Student: The target is protein FAM136A from Chlamydomonadales: MAAFMPQSVQDVQKAVETMIEDLQKKVLIPKQKDAFLCCAKCCDTASGTRDLESCILQCSKPSADSQKLIQQSLGDFQERFQRAAMRCQDEVKDMLGFEPSHSDQARAQSKFDGCMEAVGKEFLQKVPKLKADLLAALQRR

The starting minibinder is: MKKLNPYQKFIAKLFVALKLKLLREVLEEAFPGDKEKQQLVVNGFIKFLLGDPPFKEAVEEVLAEES

This is the structural model for those sequences.
Amino acid sequence: MAAFMPQSVQDVQKAVETMIEDLQKKVLIPKQKDAFLCCAKCCDTASGTRDLESCILQCSKPSADSQKLIQQSLGDFQERFQRAAMRCQDEVKDMLGFEPSHSDQARAQSKFDGCMEAVGKEFLQKVPKLKADLLAALQRR
Amino acid sequence: MKKLNPYQKFIAKLFVALKLKLLREVLEEAFPGDKEKQQLVVNGFIKFLLGDPPFKEAVEEVLAEES
Repeated sequence: MAAFMPQSVQDVQKAVETMIEDLQKKVLIPKQKDAFLCCAKCCDTASGTRDLESCILQCSKPSADSQKLIQQSLGDFQERFQRAAMRCQDEVKDMLGFEPSHSDQARAQSKFDGCMEAVGKEFLQKVPKLKADLLAALQRR
Repeated sequence: MKKLNPYQKFIAKLFVALKLKLLREVLEEAFPGDKEKQQLVVNGFIKFLLGDPPFKEAVEEVLAEES
């Protein structure tokens, strides 16, 4: 069963998923545990519900900021990927007339697939640096 | 901050669910059997997440699935 996307694009998706799982295990879960221990201690010091909520906010903000950084970086990465995919679509658009022949469609599909394979390879190479930059930013305070 | 795309939304939902599970485990260890105190902290954390636009929709979906 052949994939509908080039192998390199599938490799990018898997590499990003693996990166997220690794960041979660190595950085986010430990930081989140520390934040929640901080939240539990708020019960010992808070003098009311509003004070408790303020204490919880202070305990939770660093971990939430770390998660937001990851979400924004993934969003930026995906937007760049989508723009590259759109360029591939634009490059083949001129190959299709109002009623393209089967031959025209086949040539356009082949060119699109080759373009997307190159995009996938380009973005796959970006994942190790994305992960390293995220790890460095997350491990700083 | 921009709205989350479907991939980011899925990831945010997983993170919220994991955070709530971990929080409940930490609270049970810290205050064994004190459901009232545990729920006060959980409510405070949920309120924190709901006040943060990138996480609000994910929190609402996780909470709806648990009810």

Tutor: Every structure here, and every gain, loss or tie, is computed rather than measured.

Student: Could you say whether K37W is a favourable change for binding the target?

Tutor: No, it is predicted to be unfavourable. The binder's Lys37, in helix 2, rests against target Cys43, and with tryptophan there is no reliable placement of the binder. A bulky, rigid ring may not fit where a flexible chain does. The starting design remains the current lead.

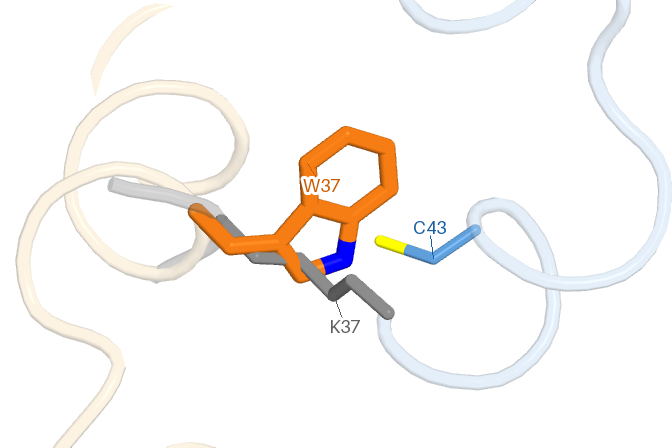
K37W laid onto the earlier design's pose near target Cys43, with the old side chain gray, the new one orange and target residues blue. Each close-up shows one of several predicted models, with close polar atoms joined by dashes; only those that persist from model to model count as bonds in the text.

Student: Is binding better after M1S/N5K/F15T/K47G, or not?

Tutor: It is predicted to be worse. In the current lead, Met1 touches target Lys68 and Gln72, Asn5 hydrogen-bonds to target Gln78, and Lys47 forms a salt bridge with target Glu53. Phe15, in helix 1, lies against target Ile20, Gln24, Leu28 and Gln67. The variant's pose is uncertain, and no single substitution can take the blame.

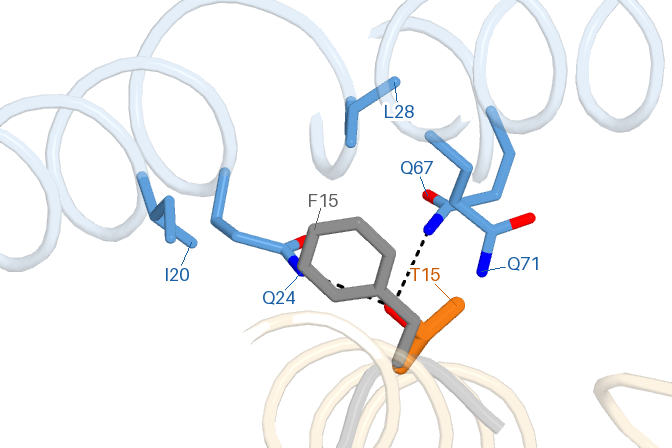
F15T with target Ile20, Gln24, Leu28, Gln67 and Gln71.

Student: Would A12S/L18I/L22I/F31Q tighten or loosen the grip on the target?

Tutor: Neither, by the prediction. Ser12 gains a hydrogen bond to target Gln71, while Ile18 only grazes target Ile29. Position 22 keeps target Phe36 and trades Gln32 for Ile29 and Lys33. Gln31 replaces packing against target Ala40 and Cys43 with a hydrogen bond to the Ala40 backbone. Gains and losses may cancel, and none of these substitutions is kept.

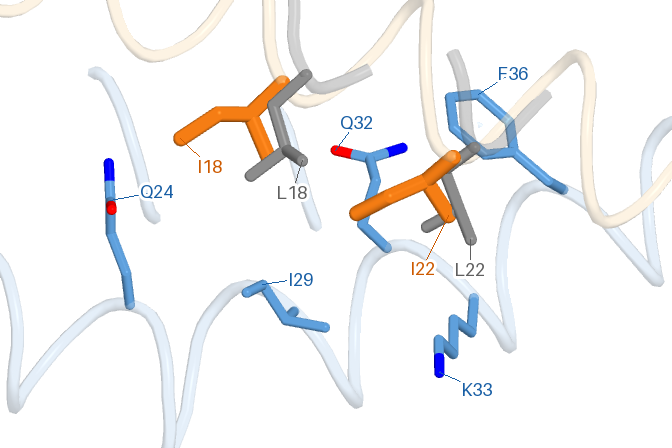
L22I and L18I with target Gln24, Ile29, Gln32, Lys33 and Phe36.

Student: Is V26I a favourable change?

Tutor: It is computed to be neutral, so Val26 stays. This helix 1 position still meets target Phe36 but exchanges Leu37 for Lys33. Elsewhere, binder Phe48 gains target Lys61 and binder Phe15 loses target Ile20. The extra carbon seems to shuffle the packing without improving it.

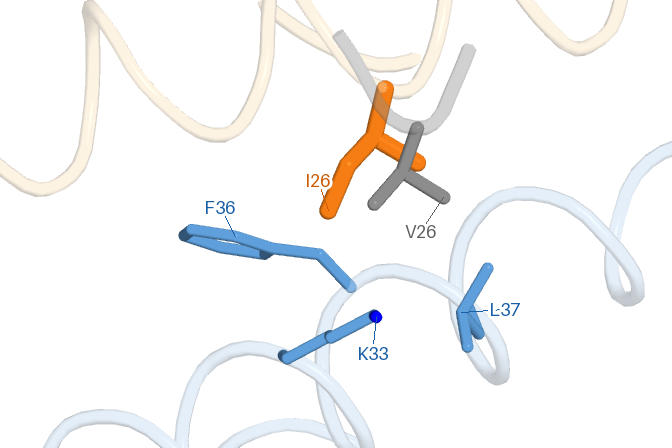
V26I with target Lys33, Phe36 and Leu37.

Student: Is binding better after L22Y/L23M/V26L/F31M?

Tutor: No, predicted binding is worse, and the complex has no dependable arrangement. The binder's Leu22, Leu23 and Val26 normally gather around target Phe36, while Phe31 covers target Ala40 and Cys43. The replacements are still largely hydrophobic, which suggests that shape matters on this patch.

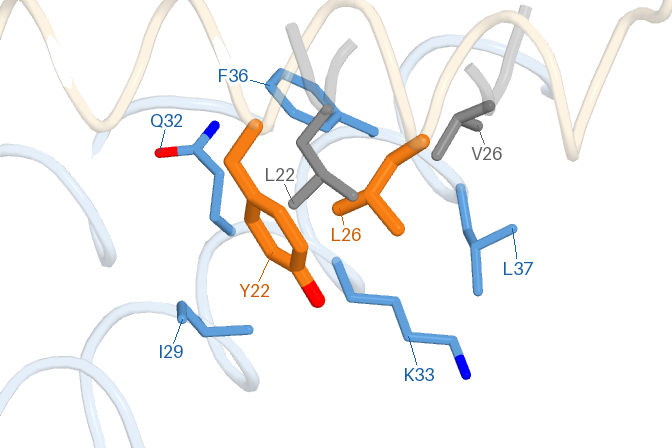
L22Y and V26L with target Ile29, Gln32, Lys33, Phe36 and Leu37.

Student: Would L18N tighten or loosen the grip?

Tutor: Neither is expected. Leu18 in helix 1 leans on target Ile29, whereas asparagine only brushes target Gln24. That hydrophobic contact appears dispensable. The starting design is still the current lead.

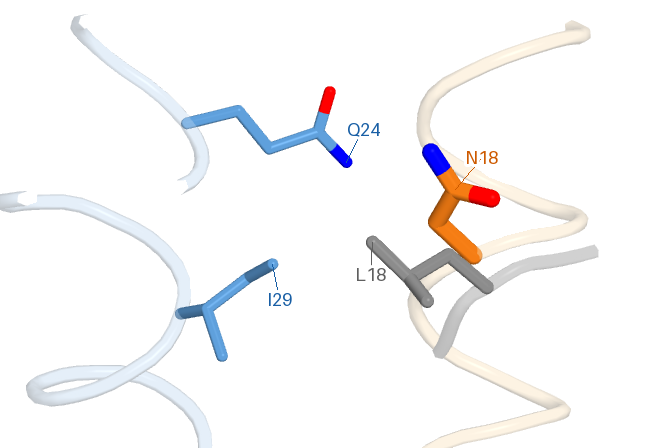
L18N with target Gln24 and Ile29.

Student: Could you say whether P54E favours binding?

Tutor: Yes, the predicted gain is large, and this becomes the current lead. Pro54, in a binder loop, has no lasting contact with the target, but glutamate reaches target Lys68. Binder Ile11 also picks up target Leu74. A negative side chain plausibly suits the positive lysine, and removing proline may let the loop settle differently.

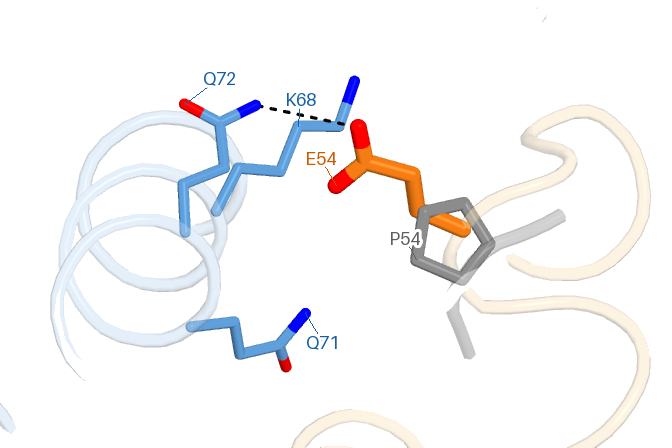
P54E with target Lys68, Gln71 and Gln72.

Student: Is binding better after F55Y, or not?

Tutor: It is modelled as worse. The loop residue Phe55 sits against target Ala64, Gln67 and Lys68. Tyrosine adds hydrogen bonds to target Gln71 and the Ala64 backbone, while binder Phe15 loses target Ile20 and gains Gln71. The new bonds may not repay the cost of taking a hydroxyl out of water.

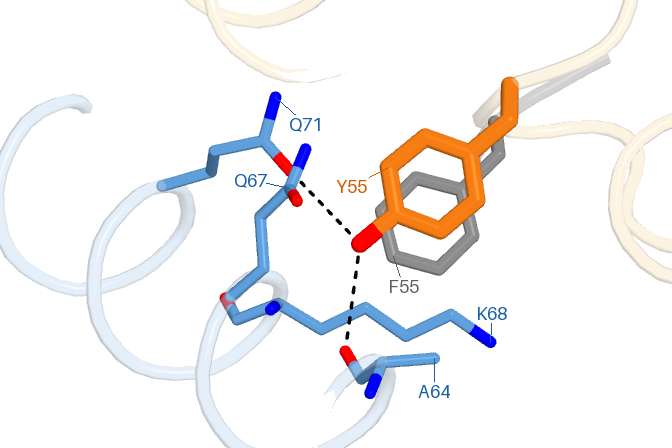
F55Y with target Ala64, Gln67, Lys68 and Gln71.

Student: Would I11R tighten or loosen the hold on the target?

Tutor: Loosen it, according to the prediction. Position 11 in helix 1 moves from target Leu74 to Ile20. The binder's Tyr7, Gln8 and Phe15 lose target Leu74, Gly75 and Ile20, respectively. A long, charged side chain probably suits these nonpolar neighbours poorly.

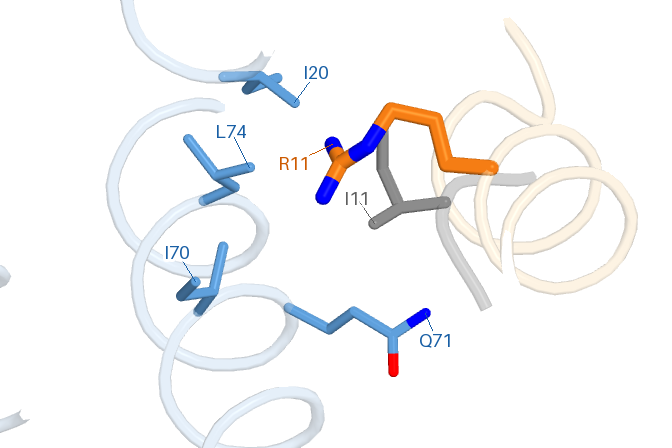
I11R with target Ile20, Ile70, Gln71 and Leu74.

Student: Is L23F a favourable substitution?

Tutor: No, it is predicted to be strongly unfavourable. Leu23 in helix 1 presses against target Phe36, and with phenylalanine the binder cannot be placed with confidence. Aromatic rings can pair well, but this site may lack room for the larger side chain.

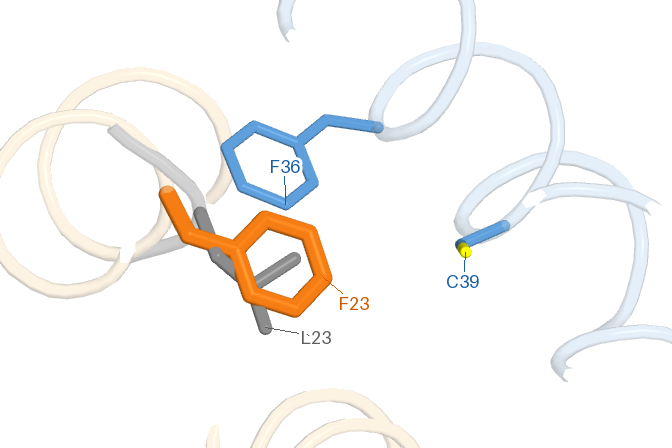
L23F with target Phe36 and Cys39.

Student: Does binding improve after F15H?

Tutor: No, computed binding is worse. Histidine hydrogen-bonds to target Gln24 and Gln67 but gives up phenylalanine's contacts with target Ile20, Leu28 and Ile70. The binder's Gln8, Ile11 and Leu18 lose packing too. Polar bonds seem a poor exchange for a hydrophobic ring here.

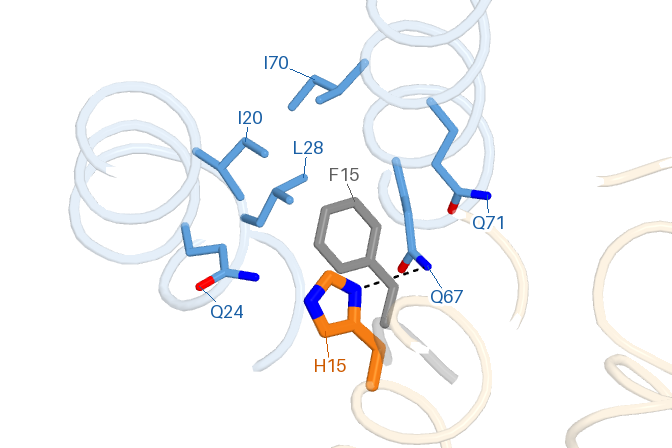
F15H with target Ile20, Gln24, Leu28, Gln67, Ile70 and Gln71.

Student: Would A12V tighten or loosen the grip?

Tutor: It is expected to loosen it. Ala12 in helix 1 only skims target Gln67 and Gln71. Valine makes fuller contact with Gln71, and binder Leu18 loses target Ile29. That loss is tolerated in L18N, so the contacts do not clearly explain this result.

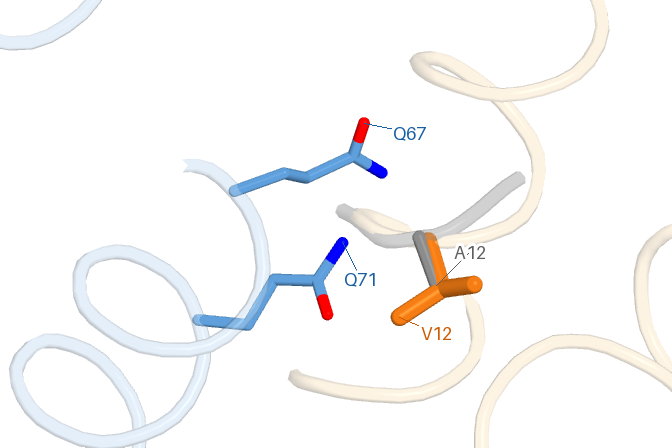
A12V with target Gln67 and Gln71.

Student: Could you say whether K37L is favourable?

Tutor: No, it is far worse in the prediction, with no trustworthy pose. Lys37 touches target Cys43, and leucine, like tryptophan, is a poor replacement. Bulk alone therefore seems an unlikely cause, and lysine's charge or flexibility may matter.

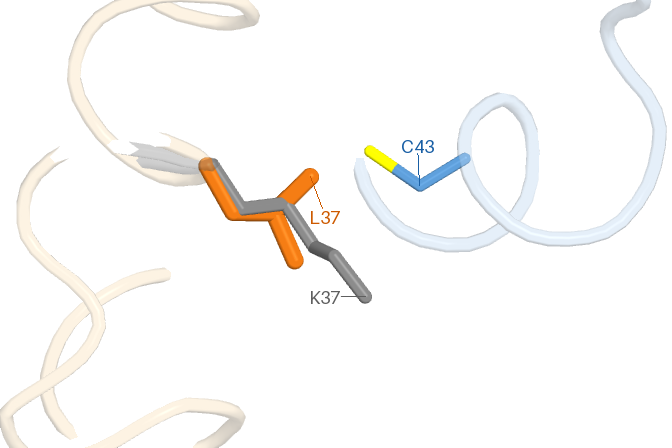
K37L laid onto the earlier design's pose near target Cys43.

Student: Is binding better after F31L, or not?

Tutor: Better, as modelled, and Leu31 joins Glu54 in the current lead. This loop position keeps target Ala40 and lets go of Cys43. The binder's Leu18, Leu22 and Val26 gain target Gln24, Ile29 and Lys33, respectively, while Lys19 loses target Phe36. The smaller side chain may let helix 1 settle differently.

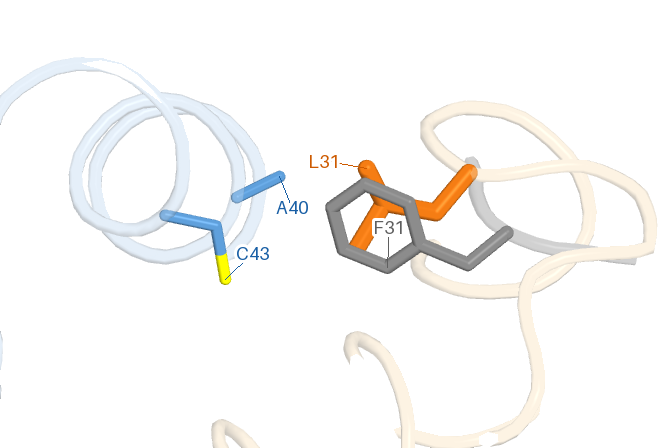
F31L with target Ala40 and Cys43.

Student: Would I11S tighten or loosen the grip?

Tutor: Neither, the prediction suggests, so the current lead stands. Ile11 lies against target Gln71 and Leu74, whereas serine touches target Ile20 and hydrogen-bonds to Gln67 and Gln71. Binder Asn5 changes partners and Tyr7 gains target Gln13, but binder Gln8 and Phe15 lose some packing. The new bonds may just offset the losses.

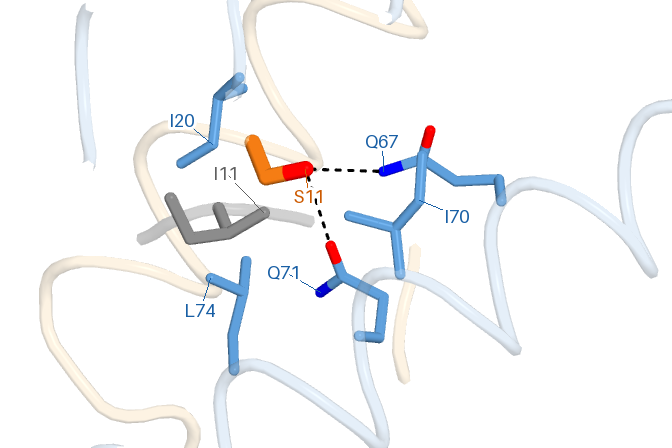
I11S with target Ile20, Gln67, Ile70, Gln71 and Leu74.

Student: Is I11Y/K37V/L40I/E54Y a favourable change?

Tutor: No, predicted binding falls sharply, and the pose is unresolved. In the current lead, Ile11 meets target Gln71 and Leu74, Leu40 meets target Leu52, and Glu54 meets target Lys68. Lys37 touches target Cys43 and forms a salt bridge with target Asp44. Removing that lysine fits the earlier losses at position 37, but this step cannot isolate it.

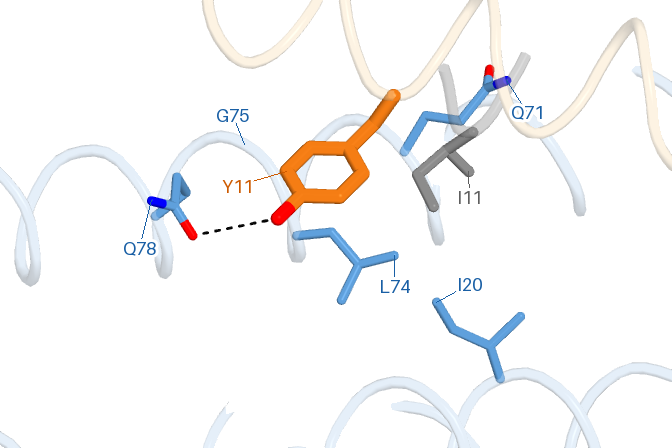
I11Y with target Ile20, Gln71, Leu74, Gly75 and Gln78.

Student: Is binding better after I11S/K19G/L31F/F45Y, or not?

Tutor: Far better, by the prediction, and all four enter the current lead. Ser11 again touches target Ile20 and hydrogen-bonds to Gln67 and Gln71. Gly19, in helix 1, gives up lysine's hydrogen bonds to target Gln32, Ser63 and Gln67. Phe31 recovers target Cys43, and Tyr45, in helix 2, keeps phenylalanine's contacts with target Phe36 and Ser60.

Alone, I11S is neutral, and L31F undoes an earlier gain, so the contacts offer no simple explanation. Removing Lys19 might leave target Gln67 freer to pair with Ser11, but no substitution can be credited separately.

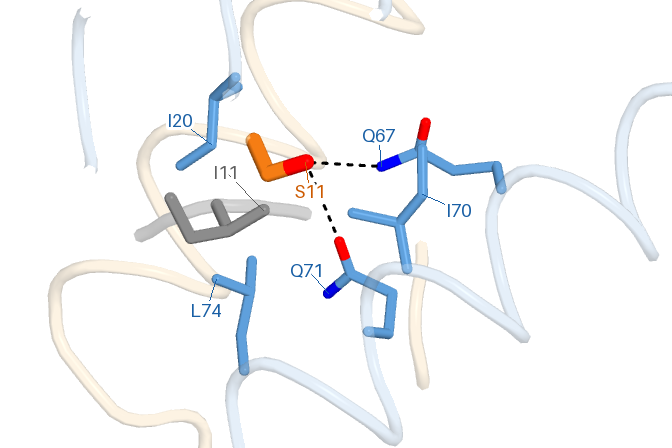
I11S with target Ile20, Gln67, Ile70, Gln71 and Leu74.

Student: Would E54Q tighten or loosen the grip?

Tutor: Neither is predicted, so Glu54 stays. Glutamine keeps the contacts with target Lys68 and Gln71 and adds a hydrogen bond to Gln71. The benefit of P54E may therefore owe more to a polar side chain's reach, or to losing proline, than to negative charge.

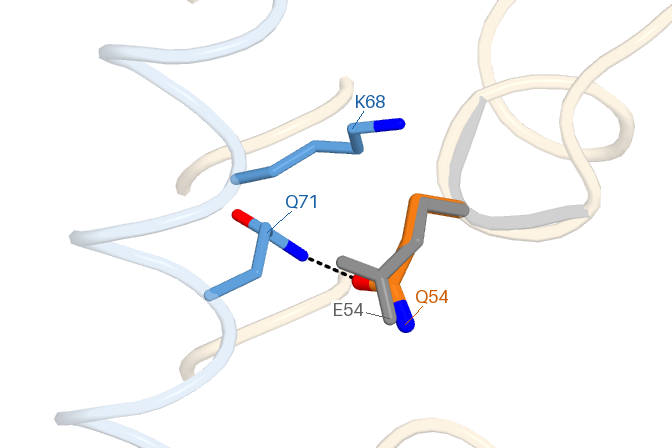
E54Q with target Lys68 and Gln71.

Student: Which design ranks best overall?

Tutor: The one carrying I11S/K19G/F45Y/P54E relative to the start. It is predicted to bind far better, with a confidently modelled interface: MKKLNPYQKFSAKLFVALGLKLLREVLEEAFPGDKEKQQLVVNGYIKFLLGDPEFKEAVEEVLAEES

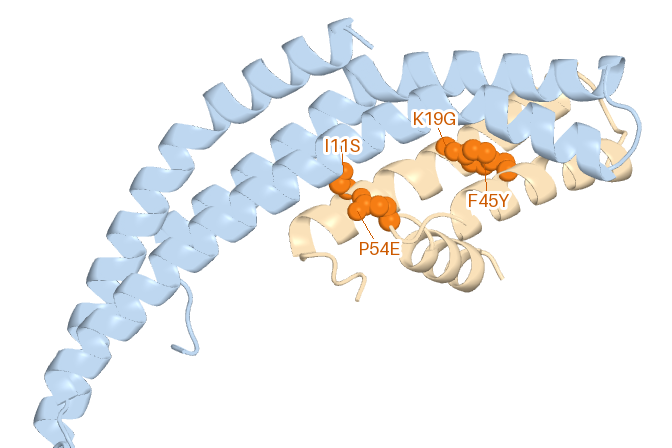
The whole final complex, with the target pale blue, the binder pale orange and side chains that differ from the start as orange spheres.

Student: What does this target want from a binder?

Tutor: The predictions favour a hydrophobic ring at binder position 15, against target Gln24 and Leu28, and aliphatic side chains at 22, 23 and 26 around target Phe36, particularly leucine at 23. Beside target Ala40, leucine at 31 wins as a single change, though the best design has phenylalanine. They also favour Lys37 near target Cys43, and Phe55 with glutamate or glutamine at 54 by target Lys68.

Ser11, Gly19 and Tyr45 are favoured together, alongside Phe31. The binder's Phe48 packing and its salt bridges from Lys47 and Asp52 to target Glu53 and Lys68 persist, though no step tests them alone.

The predictions disfavour hydrophobic replacements at binder position 37, phenylalanine at 23, valine at 12, arginine at 11, and more polar rings at 15 or 55, even when those rings add hydrogen bonds.